Student: The target is a bacterial DUF4911 domain-containing protein, or possibly one domain of it: MKFLTTFKISKGFDGWLQLIDDLQPYMDKYGYKMLFASTNDDETVVYDLGEANDPDMAMKMLSEPDVINMRKEAGVDLESQEVLSTISKHKIW

The starting binder is a nanobody of 122 residues: QVQLVESGGGVVQPGRSLRLSCAASGFTYGLIKVGWYRQAPGKQRELVASIYIAFKFINYADSVKGRFTISRDNSKNTMYLQMNSLKPEDTAVYYCATVILDEDTDELAIHWGQGTQVTVSS

Predicted complex (target, then binder):
Amino acid sequence: MKFLTTFKISKGFDGWLQLIDDLQPYMDKYGYKMLFASTNDDETVVYDLGEANDPDMAMKMLSEPDVINMRKEAGVDLESQEVLSTISKHKIW
Amino acid sequence: QVQLVESGGGVVQPGRSLRLSCAASGFTYGLIKVGWYRQAPGKQRELVASIYIAFKFINYADSVKGRFTISRDNSKNTMYLQMNSLKPEDTAVYYCATVILDEDTDELAIHWGQGTQVTVSS
């Protein structure tokens, strides 16, 4: 299942990209894959497209204490996270 | 201990509406998902609608999409299922449920209510 999600960040997009690299072992463990990510002009909001093999396991990943701490330290506002839409098809040129 | 109490079931004619309520108590941490399931006689229990807490994402079974609406009132710890345009095939026992991460076992656990009967017939 693919999710278009949004959330606020306070430490800029490059810091968030480093977080995603650091999270790769957790994403592999829980069957989550980042397909693309983008940010607004002042780098305070992220829009990403992720794919979860099992949404319940993706939620479990987000509930892990280490993942919570890593996201907070990277400046993610966890309370701001929401799904804008599920996605059936995507294409990147 | 999480306890879930459903209400609002009953007998209605096709095309009518019902609203189910689920009162939750005994709150836990690690809440992943809340939802409604149903079981018709001789069938397996199936997901009807759910809310993924961290993503604030709502999922519906295809058979109820556009007719049913799940909602949650966090201030009252109550979940609702608005069922519109009811059909005879919606006849089932409806269960509210929570999926919780058990931090001791690192496993997901589901908690069930007792169920409420919904019957749609002429």
């Amino acid at each position: 299942m693919k999710f278009l999600t949004t959330f606020k960040i306070s430490k800029g997009f490059d810091g968030w990209l480093q977080l995603i690299d650091d999270l790769q072992p957790y994403m592999d463990k829980y069957g989550y894959k980042m397909l693309f990510a983008s940010t607004n002009d002042d780098e305070t909001v992220v829009y990403d497209l992720g794919e979860a093999n099992d949404p319940d396991m993706a939620m479990k990943m987000l509930s892990e204490p280490d993942v919570i701490n890593m996201r907070k330290e990277a400046g993610v506002d966890l309370e701001s996270q929401e799904v804008l839409s599920t996605i059936s098809k995507h294409k990147i040129w | 201990q999480v306890q879930l109490v459903e209400s609002g079931g009953g007998v209605v004619q096709p095309g009518r509406s019902l609203r189910l309520s689920c009162a939750a108590s005994g709150f836990t941490y690690g809440l992943i998902k809340v939802g409604w399931y149903r079981q018709a006689p001789g069938k397996q229990r199936e997901l009807v609608a759910s809310i993924y807490i961290a993503f604030k994402f709502i999922n519906y079974a295809d058979s109820v999409k556009g007719r049913f609406t799940i909602s949650r009132d966090n201030s009252k710890n109550t979940m609702y299922l608005q069922m519109n345009s009811l059909k005879p095939e919606d006849t089932a026992v409806y269960y509210c449920a929570t999926v919780i991460l058990d931090e001791d076992t690192d496993e997901l656990a589901i908690h069930w209510g007792q169920g409420t009967q919904v019957t749609v017939s002429s």

How does it sit on the target?

Tutor: Every structure and binding outcome here is computed rather than measured. Numbering runs sequentially along each chain, without an antibody scheme.

In CDR1, Ile32 touches target Met59 and Lys33 forms a salt bridge with target Asp56. In CDR2, Tyr52 lies against target Pro55, Asp56 and Met59, hydrogen-bonding to that aspartate. Binder Phe55 reaches from this helix to target Val83, Lys56 hydrogen-bonds to the backbone of target Glu79, and Phe57 rests on the target's strands. In CDR3, Leu101, Asp106 and Leu108 gather around target Lys60.

Student: Would the Asp106Ile variant be a stronger or a weaker candidate for binding?

Tutor: Neither; it is predicted to be about equivalent. Isoleucine keeps the backbone hydrogen bond to target Lys60. It loses the salt bridge there, but replaces a like-charge encounter with target Glu64 by packing, so the effects may cancel. The start remains the incumbent, our best design so far.

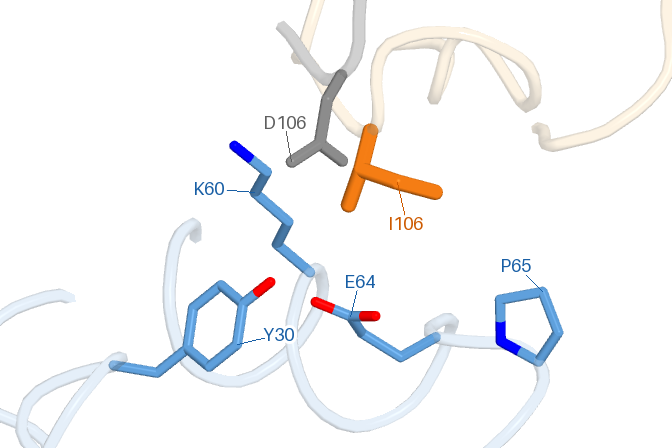
Asp106Ile, with the old side chain gray, the new one orange, and target residues including Lys60 and Glu64 blue. Only one of the repeated predictions is pictured each time, with dashes for its possible hydrogen bonds; a bond that most other predictions lack is treated as absent in the text.

Student: Does Phe55Leu make this a weaker binder?

Tutor: Not weaker, just about equivalent in the prediction, so the incumbent stays. Leucine gives up target Leu62 and Gln81, but keeps Met59, Val83 and the backbone hydrogen bond to Val83. A smaller hydrophobic side chain apparently suffices.

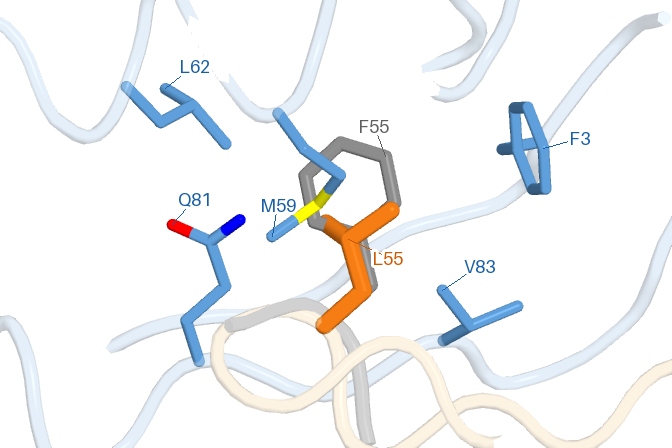
Phe55Leu among target Met59, Leu62, Gln81 and Val83.

Student: Could Asp106His weaken the interaction?

Tutor: Unlikely; it is expected to stay similar, and the edit is not kept. Again the backbone hydrogen bond to target Lys60 survives, while both the salt bridge and the like charge near target Glu64 go. The side chain seems to matter little here.

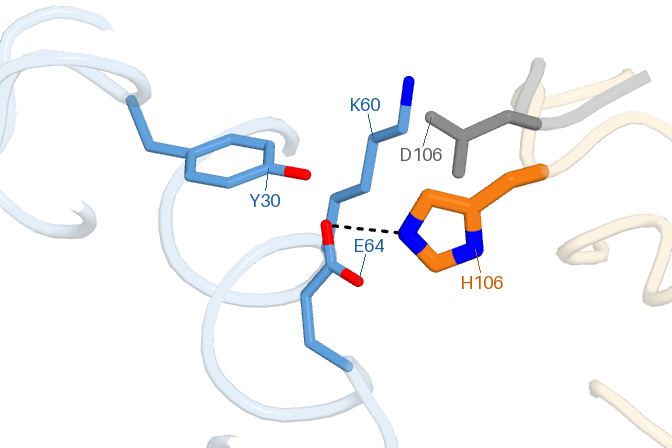
Asp106His near target Lys60 and Glu64.

Student: Does Phe55Tyr do anything to binding at all?

Tutor: Yes, it weakens predicted binding. Phenylalanine sits against target Met59, Leu62, Gln81 and Val83, whereas the tyrosine variant cannot be placed reliably. Burying a hydroxyl in that mostly nonpolar patch may be costly.

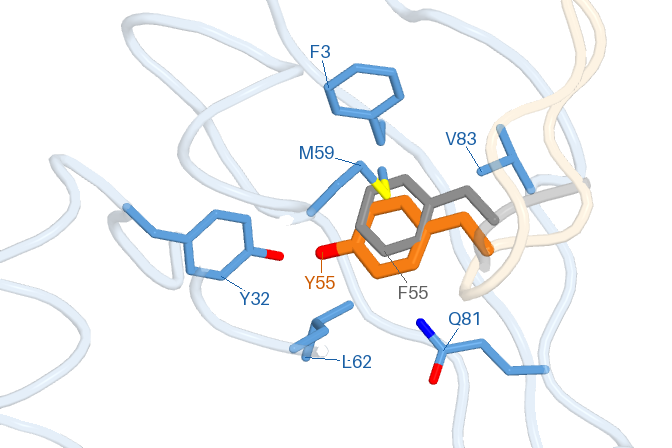
Phe55Tyr with target Phe3, Met59, Leu62 and Val83.

Student: Can you tell me whether Tyr52Ile improves or worsens binding?

Tutor: It worsens it, as modelled. Tyrosine covers target Pro55, Asp56 and Met59, and with isoleucine no dependable binding arrangement emerges. The missing ring, the missing hydrogen bond or both could be responsible.

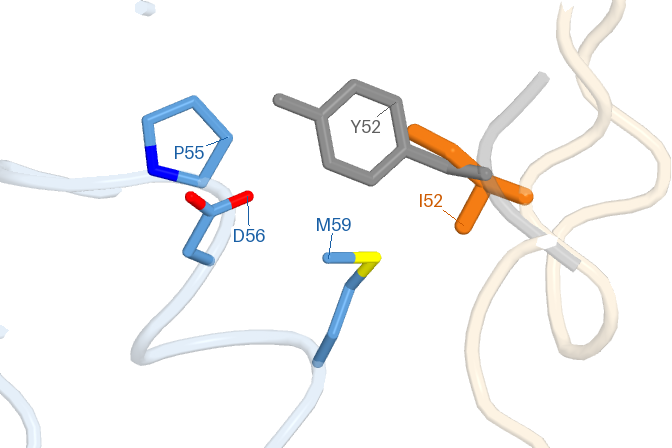
Tyr52Ile beside target Pro55, Asp56 and Met59.

Student: Assume Tyr52Ala is introduced. Is binding predicted to drop?

Tutor: Yes, it is predicted to drop. The binder's placement is again uncertain. A lone methyl group presumably cannot cover the stretch of target helix that tyrosine does.

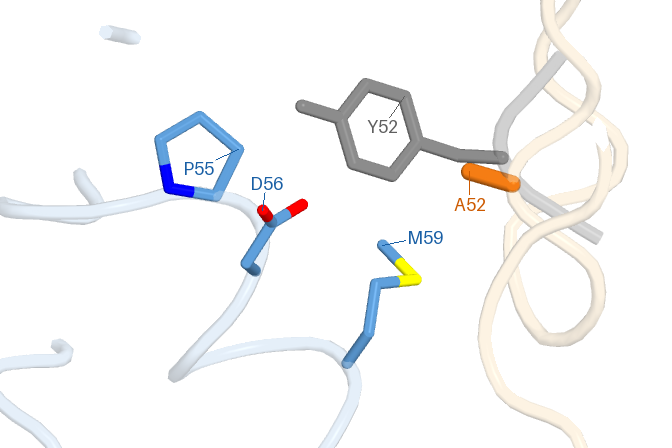
Tyr52Ala with target Pro55, Asp56 and Met59.

Student: Would Lys33Arg make a stronger or a weaker candidate?

Tutor: Stronger, the prediction suggests, and it becomes the incumbent. Arginine keeps the salt bridge to target Asp56, and its broad guanidinium group may suit that carboxylate better. Binder Lys56 also gains a salt bridge to target Glu79. Meanwhile, binder Tyr52 loses its packing and hydrogen bond with target Asp56, and binder Phe55 its backbone bond to target Val83, so neither hydrogen bond looks essential.

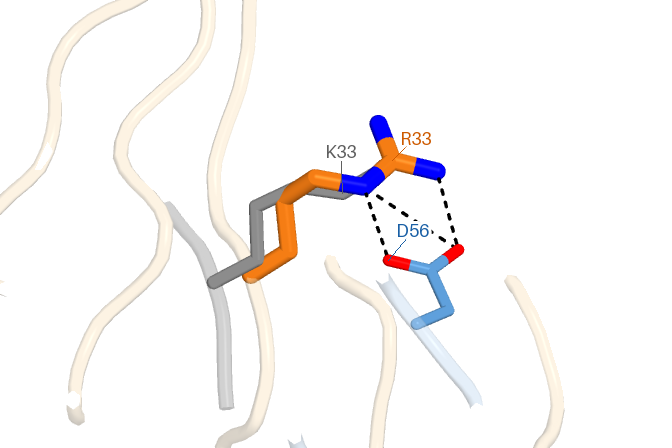
Lys33Arg beside target Asp56.

Student: With Arg33 carried forward, does Tyr52Arg make this a weaker binder?

Tutor: Yes, far weaker by prediction. The incumbent's tyrosine still lies on target Pro55 and Met59, while this variant finds no convincing position. A flexible, charged side chain is probably a poor substitute on that nonpolar surface, even with target Asp56 nearby.

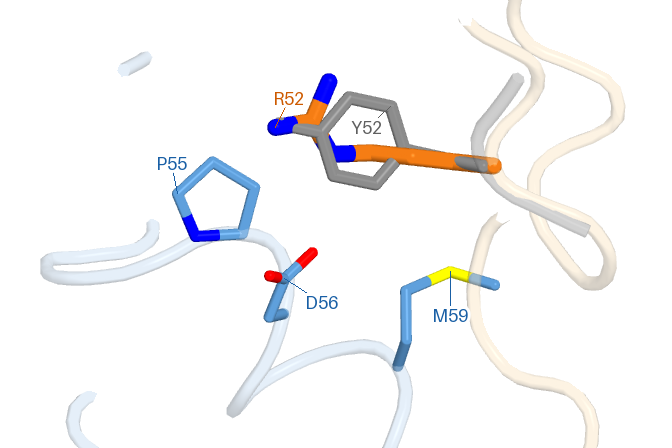
Tyr52Arg near target Pro55, Asp56 and Met59.

Student: Could Phe57Ile weaken the interaction?

Tutor: Yes, it is expected to weaken it greatly. Phenylalanine spans target Phe3, Val83 and Thr86, and with isoleucine the complex is too uncertain to read. Hydrophobicity alone seems insufficient; the ring's reach and flat shape may matter.

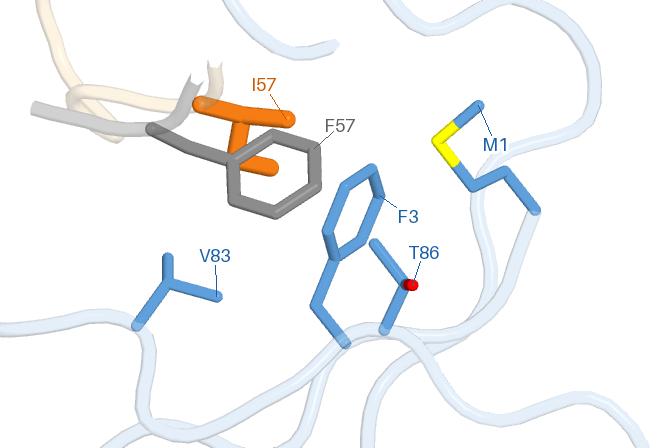
Phe57Ile with target Phe3, Val83 and Thr86.

Student: Does Val99Arg, in CDR3, do anything to binding?

Tutor: Yes, it sharply weakens computed binding. Valine only grazes target Asp56. Arginine might seem a natural partner for that acid, but no trustworthy arrangement results. Crowding or repulsion from binder Arg33 is possible, though the contacts cannot settle it.

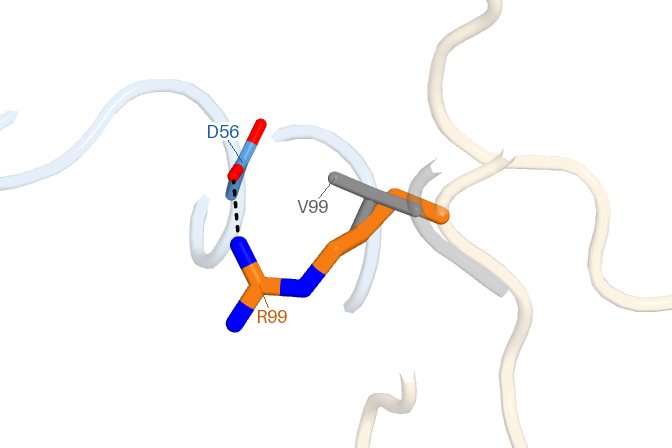
Val99Arg near target Asp56.

Student: Does Leu101Ile improve or worsen binding?

Tutor: It improves predicted binding and joins Arg33 in the incumbent. Both isomers lean on target Lys60. Elsewhere, binder Leu108 gains contact with target Met57, and binder Lys56 loses its salt bridge to target Glu79. The different branching may settle CDR3 more snugly, but the contacts do not clearly explain the gain.

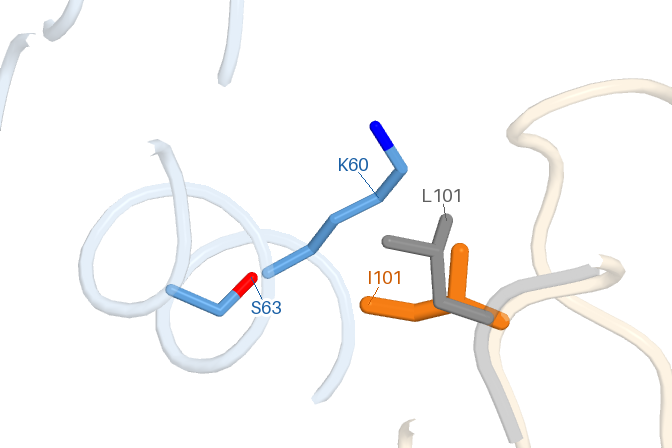
Leu101Ile beside target Lys60 and Ser63.

Student: Assume this step adds Ala54Ile in CDR2. Is binding predicted to drop?

Tutor: No, it is predicted to rise, and the edit is carried forward. Alanine scarcely reaches target Met59, whereas isoleucine fits against both Met59 and Leu62, plausibly filling spare hydrophobic space. Its neighbours shift too: Tyr52 gains target Met1, Phe55 trades target Gln81 for Pro55 and Ala58, and Phe57 leaves target Phe3.

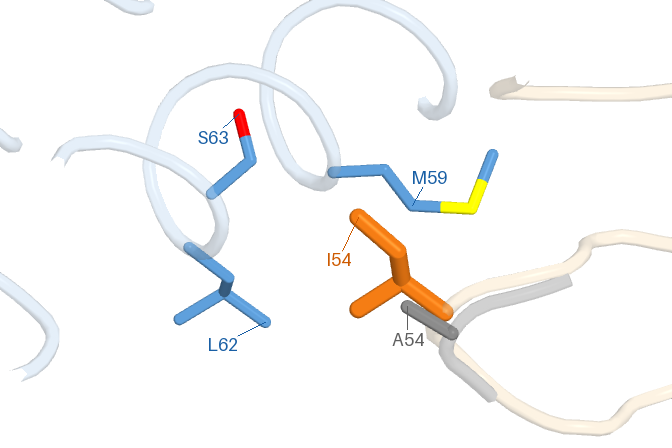
Ala54Ile with target Met59, Leu62 and Ser63.

Student: On that incumbent, would Phe57Ser be a stronger or a weaker candidate?

Tutor: Weaker, as modelled. Serine keeps contact with target Val83 but loses Thr86, and binder Phe55 slips from target Pro55 and Ala58 back to Gln81. A small polar group probably covers too little of the strand surface.

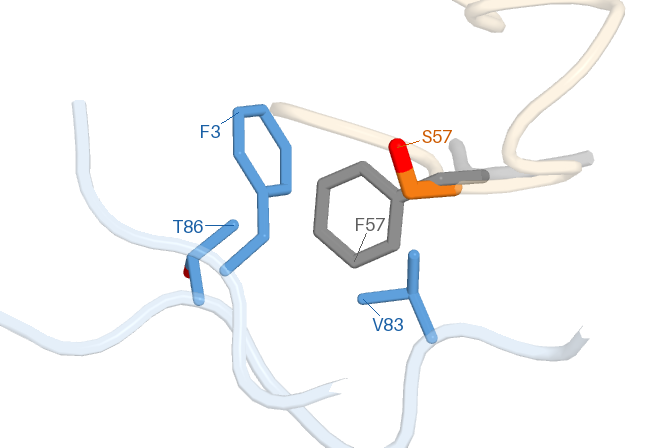
Phe57Ser near target Phe3, Val83 and Thr86.

Student: I wonder whether Phe57Asn makes this a weaker binder.

Tutor: Yes, it is predicted to be weaker. Asparagine loses the packing against target Val83 and merely brushes Phe3 and Thr86. Binder Phe55 shifts as in the previous step, and Tyr52 loses target Met1. Taken with isoleucine and serine, this suggests a preference for the aromatic ring.

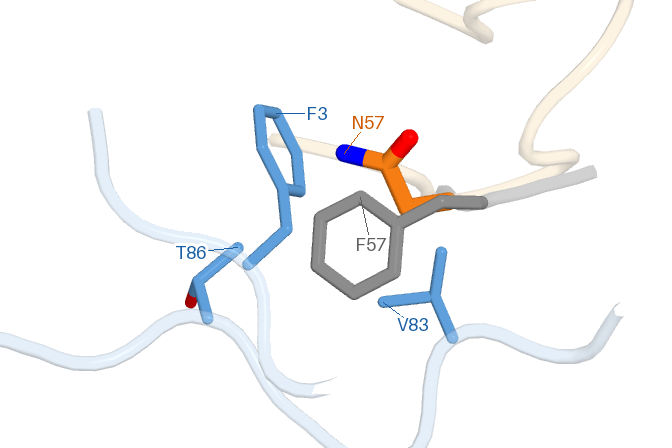
Phe57Asn beside target Phe3, Val83 and Thr86.

Student: Could Arg33Tyr weaken the interaction?

Tutor: Yes, the predicted loss is large. The salt bridge to target Asp56 disappears, and the new tyrosine makes no lasting target contact. Binder Tyr52 regains its hydrogen bond to that aspartate, but a neutral donor apparently cannot replace a positive charge.

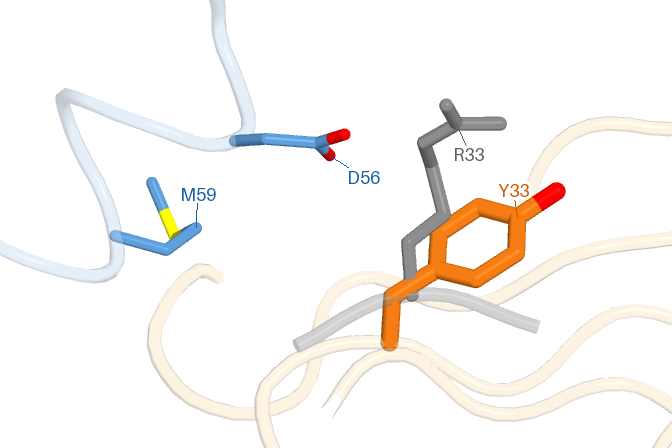
Arg33Tyr with target Asp56 and Met59.

Student: Does Lys56Asn do anything to binding at all?

Tutor: Yes, it weakens modelled binding. In the current incumbent, binder Lys56 again forms a salt bridge with target Glu79. Asparagine holds no consistent contact, probably because it is shorter and uncharged. Binder Tyr52 and Phe55 also lose some of their packing.

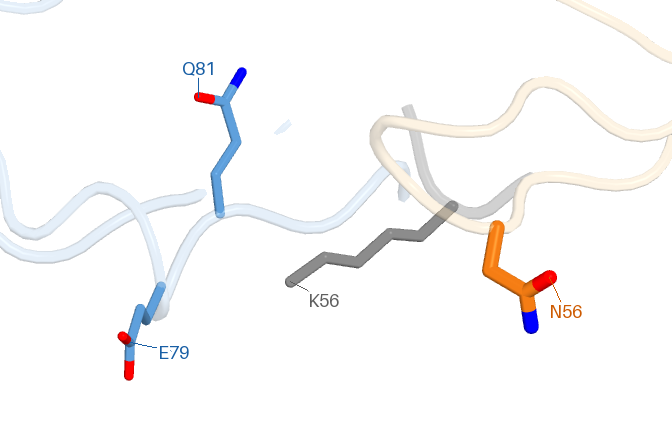
Lys56Asn near target Glu79 and Gln81.

Student: Can you tell me whether Tyr52Val improves or worsens binding?

Tutor: It worsens predicted binding greatly. Valine retains target Met59 but loses Met1 and Pro55, while binder Phe55 loses target Pro55 and Ala58. Since the incumbent's tyrosine has no hydrogen bond to the target, its broad ring is the likelier asset.

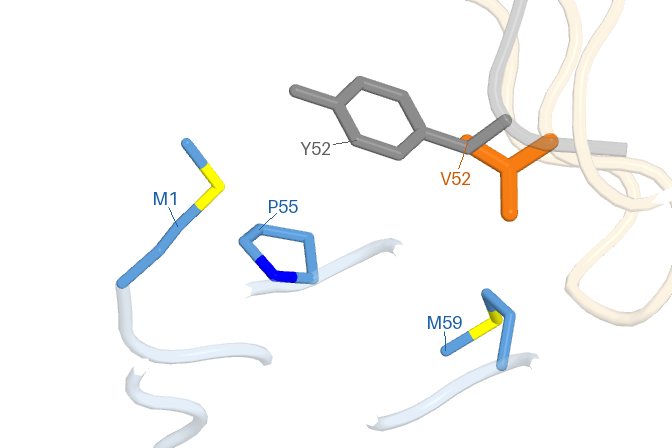
Tyr52Val beside target Met1, Pro55 and Met59.

Student: Assume Leu108Lys is introduced. Is binding predicted to drop?

Tutor: Yes, it is predicted to drop steeply. Leucine lies against target Asp56, Met57 and Lys60. Lysine gains salt bridges to target Asp54 and Asp56 but gives up Met57 and Lys60, and contacts shift in CDR1 and CDR2. The new charge pairs apparently cannot repay the lost packing and the cost of drawing a charge out of water.

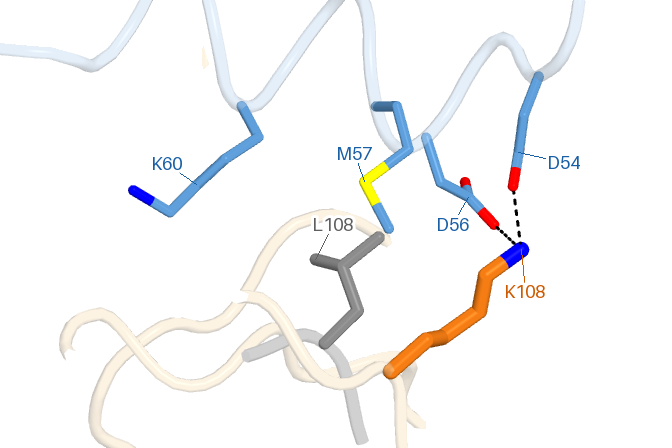
Leu108Lys among target Asp54, Asp56, Met57 and Lys60.

Student: Which design ranks best overall?

Tutor: The one carrying Lys33Arg, Ala54Ile and Leu101Ile: QVQLVESGGGVVQPGRSLRLSCAASGFTYGLIRVGWYRQAPGKQRELVASIYIIFKFINYADSVKGRFTISRDNSKNTMYLQMNSLKPEDTAVYYCATVIIDEDTDELAIHWGQGTQVTVSS

Its predicted binding is far better than the start's, although the modelled interface is only moderately confident.

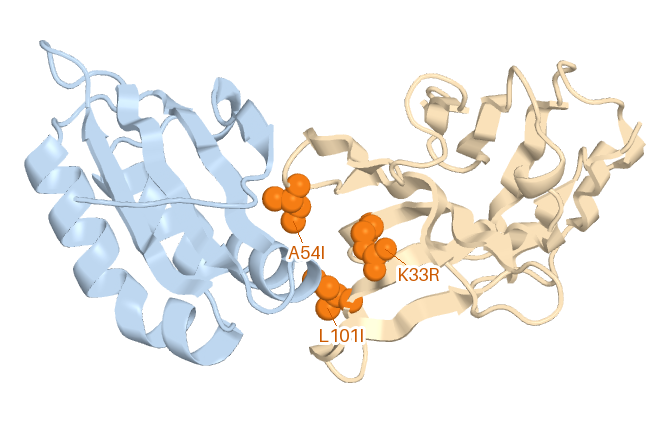
The whole final complex, with the target pale blue, the binder pale orange, and the side chains changed by Lys33Arg, Ala54Ile and Leu101Ile as orange spheres.

Student: What does this target want from a binder?

Tutor: The predictions favor broad nonpolar coverage of the target helix around Met59 and the neighbouring strands. On the binder, that means aromatic Tyr52 and Phe57, isoleucine over alanine at 54, and a hydrophobic residue at 55, where leucine does about as well as phenylalanine in the starting design. Around target Lys60, they favor Ile101 and Leu108, while binder position 106 tolerates aspartate, isoleucine or histidine.

They also favor positive charge at particular sites: binder Arg33 facing target Asp56, and binder Lys56 facing target Glu79. They argue against removing those charges, giving up the rings at 52 and 57, or adding a hydroxyl to the ring at 55. They equally disfavor arginine at 52 or 99 and lysine at 108, so a nearby acid on the target is not reason enough to add a positive charge.